The target is the HTH La-type RNA-binding domain of the La protein homolog from Drosophila melanogaster.

Target sequence: AGGFTKQERAIIRQVEYYFGDANLNRDKFLREQIGKNEDGWVPLSVLVTFKRLASLSTDLSEIVAALNKSEEGLVEISEDKLSLRRHPERPIPE

Starting antibody Fv, numbered sequentially along the heavy (H:) and light (L:) chains: VH: QVQLVQSGAEVKKPGASVKVSCKAFGYTFTEMKIHWVRQAPGQGLEWVGWIDPGSGETNYAQKFQGRVTMTRDTSISTAYMELSRLRSDDTAVYYCARGTMNAYILAIWGQGTMVTVSS VL: DIQMTQSPSSVSASVGDRVTIACRASESIQYLFNWYQQRPGKAPQLLIYAASILHSGVPSRFSGSGSGTDFTLTINSLQPEDFATYYCQQGVKLPLTFGGGTKLEIK

Every structure and binding outcome described here was computed rather than measured.

## Round 1: H:E31H, H:I105A and L:L32V

This triple variant, set against the starting design, was predicted to be a far weaker binder. In the starting model, H:Glu31 in CDR-H1 had rested against target Arg26, H:Ile105 in CDR-H3 against target Phe29, and L:Leu32 in CDR-L1 against target Val48, Thr49 and Ala54.

The variant could not be placed reliably on the target, so its contacts are unknown. Shortening two hydrophobic side chains plausibly removed useful packing, but no single mutation could be blamed. The starting design remained the baseline.

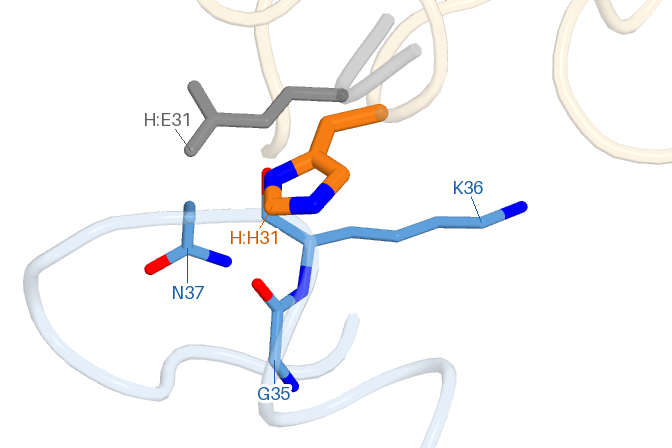
H:E31H near target Gly35, Lys36 and Asn37, with the old binder laid onto the new pose, the old side chain in gray, the new one in orange and target residues in blue. These views use one predicted model apiece and draw its polar contacts as dashes; a bond that most other predictions lack is treated as absent in the text.

## Round 2: H:T100V, L:Q30S and L:I53H

Against the target, this variant performed far better than the baseline in the predictions. In CDR-H3, H:Val100 lay against target Phe29 as threonine had, offering the ring a methyl in place of a hydroxyl. L:Ser30 kept the CDR-L1 contact with target Thr58. In CDR-L2, L:His53 retained isoleucine's contact with target Val46, reached Pro43 and hydrogen bonded to Ser45.

Elsewhere, the backbones of H:Asn102 and L:Leu54 gained hydrogen bonds to target Lys51 and Lys36, respectively, while H:Glu31 and H:Met32 lost their packing against target Arg26 and Lys28. The credit could not be divided among the mutations, and all three entered the baseline.

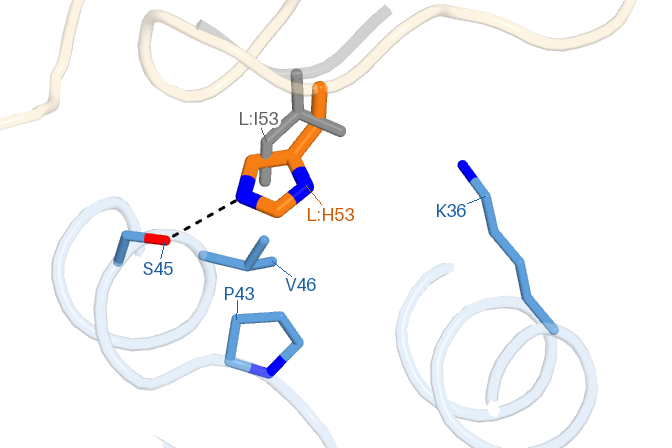
L:I53H with target Lys36, Pro43, Ser45 and Val46.

## Round 3: L:L54D

Swapped into the baseline, L:L54D did not appreciably alter predicted binding. L:Leu54 in CDR-L2 had hydrogen bonded to target Lys36 through its backbone, whereas aspartate only grazed that lysine. H:Asn102 also lost its recently added bond to target Lys51, and H:Met32 regained contact with target Lys28. Neither lost bond therefore seemed essential. The baseline kept leucine.

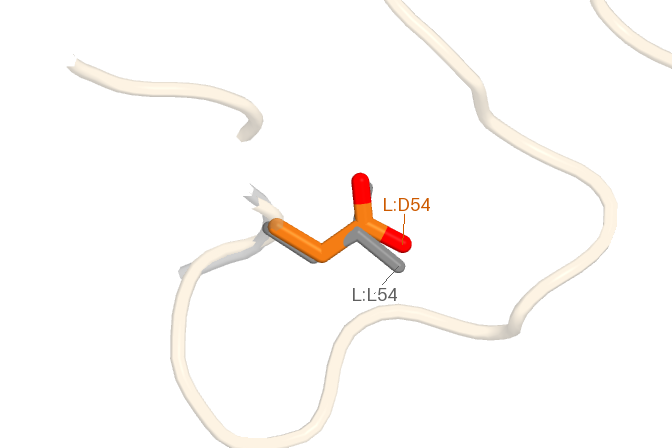
L:L54D, with no target residue close enough to be drawn.

## Round 4: H:N102L and H:Y104W

Under these two CDR-H3 mutations, predicted affinity moved downward. H:Asn102 had nestled against target Tyr18 and Phe50 while hydrogen bonding to Asp27. Leucine preserved the aromatic contacts and the backbone bonds to target Lys51, but had no polar group to offer Asp27. H:Trp104 lay against target Lys51 as tyrosine had.

H:Ile105 also came away from target Phe29, although H:Glu31 gained a salt bridge to target Lys28. The missing Asp27 bond was a likely cost, but the larger tryptophan may have contributed. Neither mutation was kept.

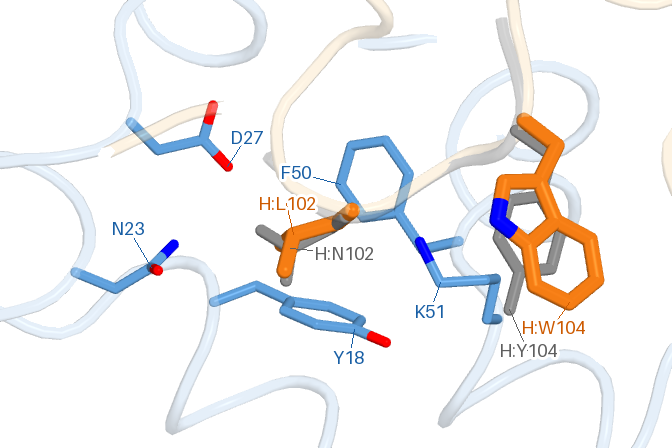
H:N102L and H:Y104W with target Tyr18, Asn23, Asp27, Phe50 and Lys51.

## Round 5: L:L32H

So here's the deal with L:L32H: it was predicted to bind far worse than the baseline. Leucine had covered target Val48, Thr49 and Ala54. Histidine kept only the Thr49 packing and added a hydrogen bond to the Val48 backbone, while H:Ala103 lost contact with target Phe50.

As a lone mutation, this showed that the position was sensitive. The rigid imidazole ring may have fitted poorly against this helical surface and disturbed the neighboring CDR-H3 packing. Leucine stayed.

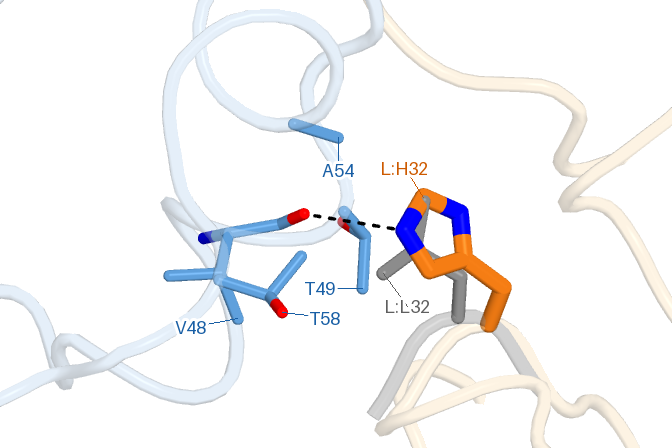
L:L32H with target Val48, Thr49, Ala54 and Thr58.

## Round 6: H:V100T and H:N102Q

This variant, set against the baseline, was a slightly weaker predicted binder. H:Thr100 still met target Phe29. H:Gln102 retained the contacts with target Tyr18 and Phe50, the Asp27 hydrogen bond and the backbone pairing with Lys51, but lost the additional bond to that lysine.

H:Met101 and H:Ile105 lost their packing against target Arg26 and Phe29, while the L:Val92 backbone gained a bond to target Lys51. The longer amide may have preserved the chemistry while nudging the loop, though its effect was not isolated. Both mutations were dropped.

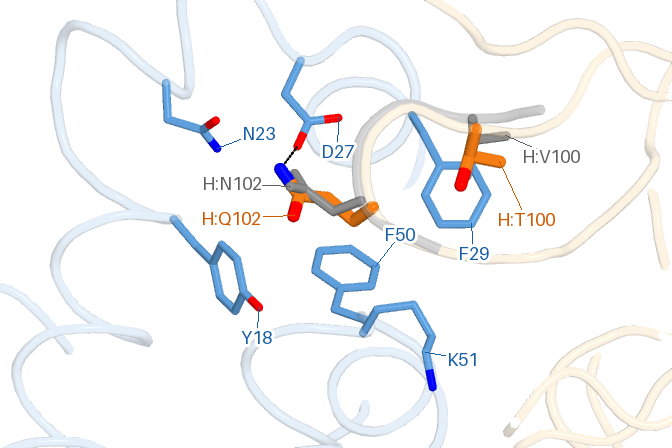
H:N102Q and H:V100T with target Tyr18, Asn23, Asp27, Phe29, Phe50 and Lys51.

## Round 7: H:E31D, H:V100T and L:L32N

Against the target, this combination was computed to perform on par with the baseline. H:Asp31 formed a salt bridge with target Arg26, which glutamate had only brushed, and H:Thr100 stayed against target Phe29. L:Asn32 gave up leucine's packing with target Val48 and Ala54, but still touched Thr49 and hydrogen bonded to its backbone.

Gains and losses may have cancelled. Even so, asparagine seemed better tolerated than histidine, suggesting that lost leucine packing alone did not explain round 5. The baseline was unchanged.

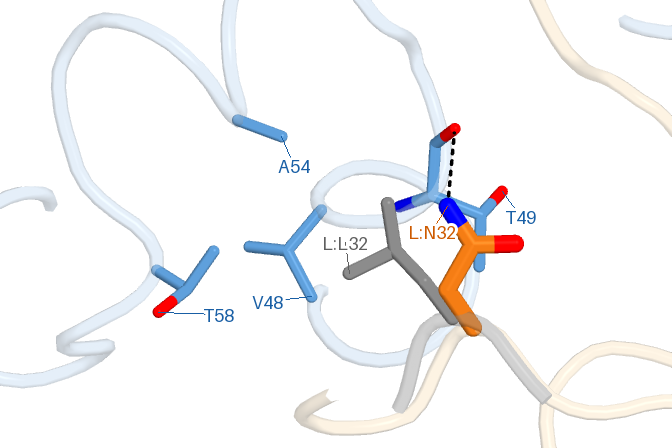
L:L32N with target Val48, Thr49, Ala54 and Thr58.

## Round 8: H:Y104D, L:S30L and L:Y49L

Swapped into the baseline, these mutations impaired modelled binding. H:Asp104 replaced tyrosine's packing against target Lys51 with a salt bridge, and L:Leu30 kept the contact with target Thr58. The framework residue L:Tyr49 had touched target Phe29, Gln33 and Val46 and hydrogen bonded to Gln33 and Lys36. Leucine held on to only Phe29 and Val46.

New hydrogen bonds elsewhere, including L:Ser56 to target Glu32, did not rescue the variant. Losing either tyrosine could have been the cost, since the broad ring and hydroxyl are hard to replace together. None of the mutations was kept.

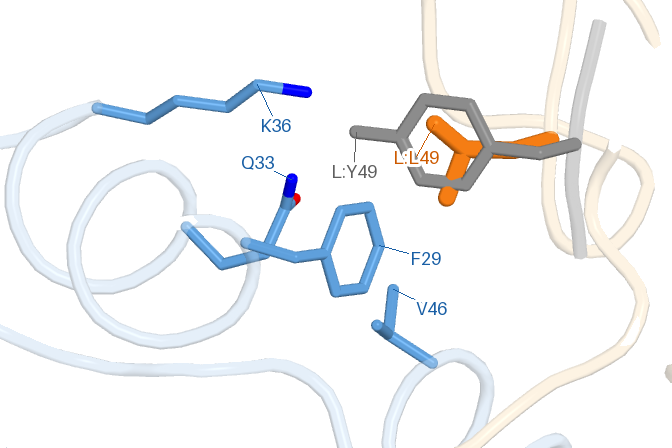
L:Y49L with target Phe29, Gln33, Lys36 and Val46.

## Round 9: L:L32N and L:G91I

Under this pair, computed affinity moved slightly upward. L:Asn32 traded leucine's wider packing for a hydrogen bond to the backbone of target Val48, while staying against Thr49. In CDR-L3, L:Gly91 had made no consistent contact, but isoleucine reached that same threonine.

New hydrogen bonds linked the H:Met101 backbone to target Lys51, H:Asn102 to target Asn23, and L:Ser30 to the backbone of target Thr58. H:Ala103 left target Thr49, and L:Leu54 lost its bond to target Lys36. Isoleucine may have supplied nonpolar surface that asparagine lacked. Both mutations joined the baseline.

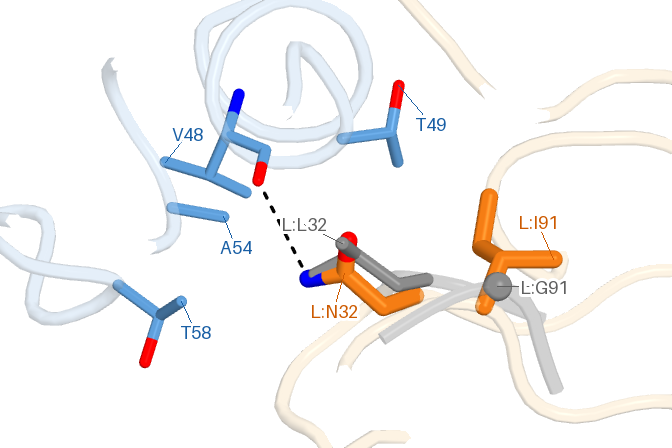
L:L32N and L:G91I with target Val48, Thr49, Ala54 and Thr58.

## Round 10: L:H53S

The deal with L:H53S was that predicted binding stayed about the same. Histidine had touched target Pro43 and Val46 and hydrogen bonded to Ser45, whereas serine scarcely reached Val46. Meanwhile, H:Glu31 settled back against target Arg26.

The histidine contacts were apparently dispensable in this background, which cautions against crediting them with the large gain in round 2. The baseline retained histidine.

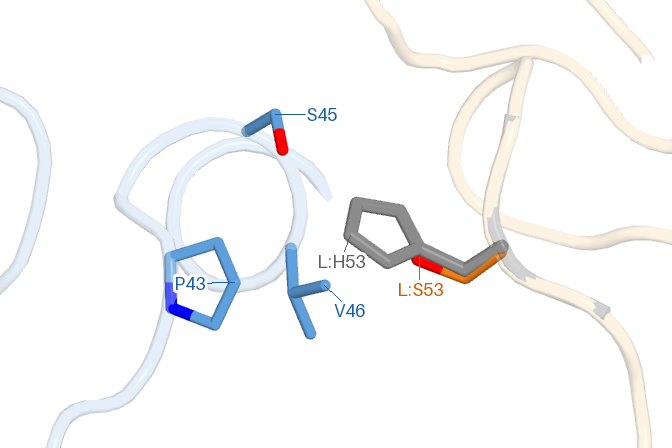
L:H53S with target Pro43, Ser45 and Val46.

## Round 11: L:V92R

The L:V92R variant, set against the baseline, was predicted to be a slightly stronger binder. Valine at this CDR-L3 position had no lasting contact, while arginine lay against Thr58 in a target loop. It formed no salt bridge, so its reach was a likelier explanation than charge pairing. L:Arg92 was carried forward.

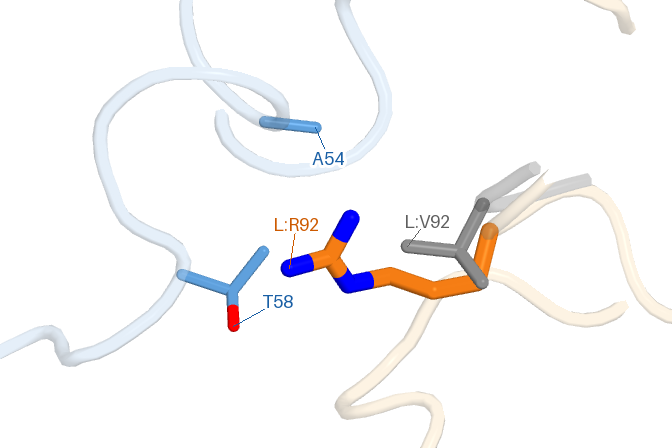
L:V92R with target Ala54 and Thr58.

## Round 12: H:N102Y and L:A50K

Against the target, this variant was predicted to perform far worse than the baseline. H:Asn102 had fitted against target Tyr18 and Phe50 while bonding to Asn23, Asp27 and the Lys51 backbone. L:Ala50 in CDR-L2 had sat against target Val46.

No trustworthy bound arrangement emerged for the variant. Tyrosine may have crowded the asparagine site, or lysine may have brought too much length and charge to a nonpolar contact. Both were discarded.

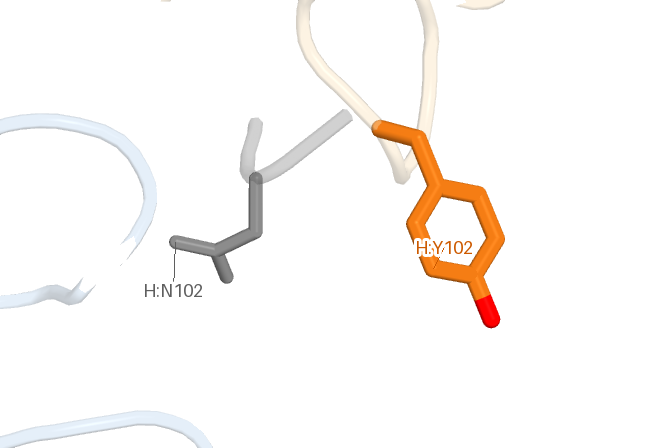
H:N102Y, with the old binder laid onto the new pose and no target residue close enough to be drawn.

## Round 13: L:R92T

Swapped into the baseline, L:R92T impaired predicted binding. Threonine lost arginine's contact with target Thr58 and found no stable replacement, again suggesting that length mattered here.

The baseline's salt bridge between H:Glu31 and target Arg26 also disappeared, as did the H:Met101 backbone bond to target Lys51. These indirect losses may have added to the cost, even though H:Ala103 and L:Leu54 recovered their contacts with target Thr49 and Lys36. Arginine stayed.

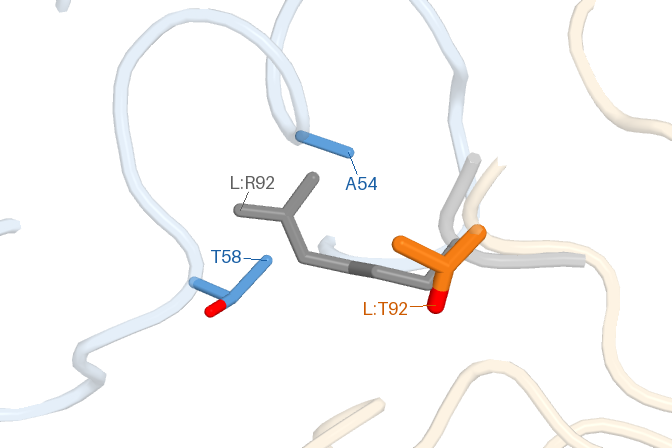
L:R92T with target Ala54 and Thr58.

## Round 14: H:M32Y

Under H:M32Y, modelled affinity moved slightly upward. Methionine at this CDR-H1 position had no persistent contact in the baseline, and tyrosine only skimmed target Arg26, so the contacts did not explain the gain. H:Tyr32 entered the baseline.

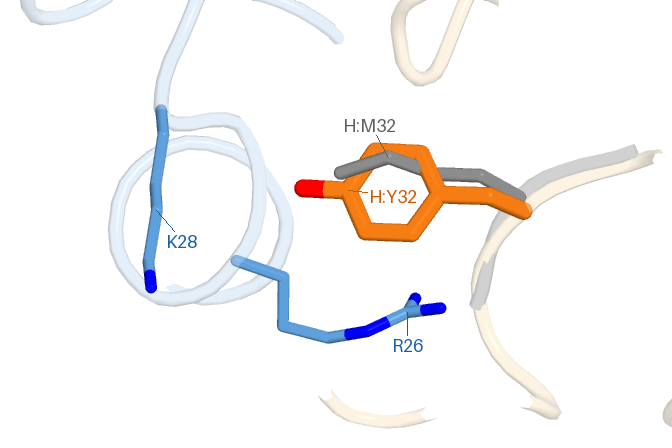
H:M32Y with target Arg26 and Lys28.

## Round 15: H:K33E, H:V100T and H:N102E

Here's the deal with this trio: it was predicted to bind slightly worse than the baseline. H:Lys33 in CDR-H1 had been close to the similarly charged target Lys51, and glutamate turned that pairing into a salt bridge. H:Thr100 still touched target Phe29. H:Glu102 kept asparagine's aromatic contacts and backbone pairing, but lost the hydrogen bonds to target Asn23 and Asp27 and placed a negative charge beside the latter.

The H:Glu31 salt bridge and H:Met101 backbone bond were lost too. Relieving one repulsion while creating another may explain the small net change. None of the mutations was kept.

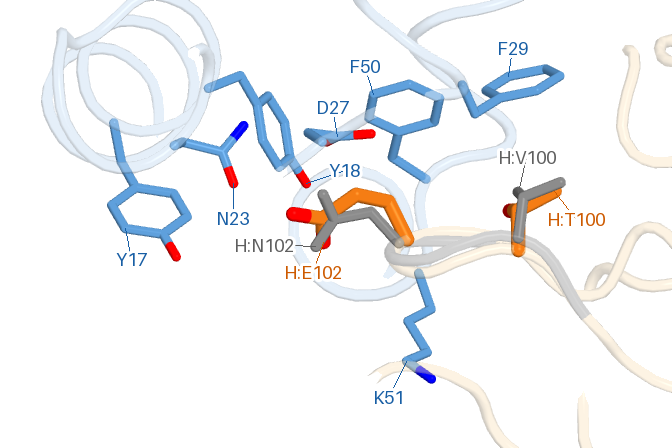
H:N102E and H:V100T with target Tyr17, Tyr18, Asn23, Asp27, Phe29, Phe50 and Lys51.

## What the predictions favor

The best design overall was the round 14 variant, predicted to bind far better than the start. It carried H:M32Y, H:T100V, L:Q30S, L:L32N, L:I53H, L:G91I and L:V92R, and its interface was modelled with confidence.

Final sequence: VH: QVQLVQSGAEVKKPGASVKVSCKAFGYTFTEYKIHWVRQAPGQGLEWVGWIDPGSGETNYAQKFQGRVTMTRDTSISTAYMELSRLRSDDTAVYYCARGVMNAYILAIWGQGTMVTVSS VL: DIQMTQSPSSVSASVGDRVTIACRASESISYNFNWYQQRPGKAPQLLIYAASHLHSGVPSRFSGSGSGTDFTLTINSLQPEDFATYYCQQIRKLPLTFGGGTKLEIK

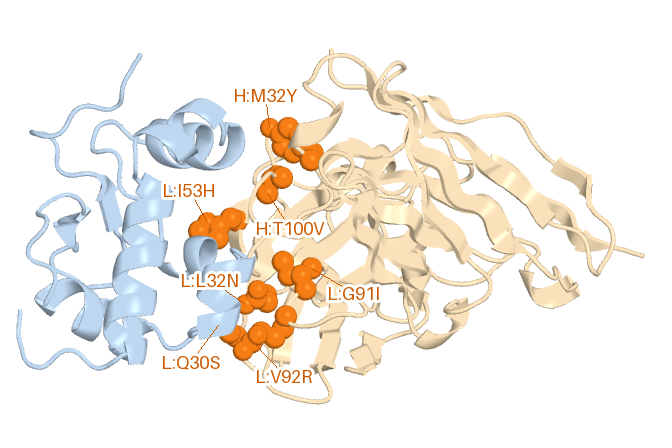
The whole final complex, with the target in pale blue, the binder in pale orange and side chains that differ from the start as orange spheres.

On the heavy chain, the predictions favor a compact, neutral amide at H:102, where asparagine touched target Tyr18 and Phe50 and bonded to Asn23, Asp27 and the Lys51 backbone. Every variant replacing it ranked lower, although each also carried other mutations. Around it, the best model placed hydrophobic H:Val100 and H:Ile105 against target Phe29, H:Met101 against target Arg26 and Asp27, aromatic H:Tyr104 along target Lys51, and acidic H:Glu31 beside target Arg26. Tyrosine at H:32 added a small, unexplained benefit.

On the light chain, they favor keeping L:Tyr49 for both packing and hydrogen bonding, small L:Ala50 against target Val46, and L:Tyr31, which was never varied, against target Ser45, Val48 and Leu60. L:Asn32 paired with nonpolar L:Ile91 suited the surface around target Thr49, and long L:Arg92 joined L:Ser30 at target Thr58. L:53 and L:54 each tolerated the substitution tested alone.

The clearest things to avoid are histidine at L:32 and threonine at L:92. With less certainty, because the mutations came in groups, the predictions also argue against bulky, nonpolar or acidic residues at H:102, lysine at L:50, and trimming H:Tyr104, H:Ile105 or L:Tyr49.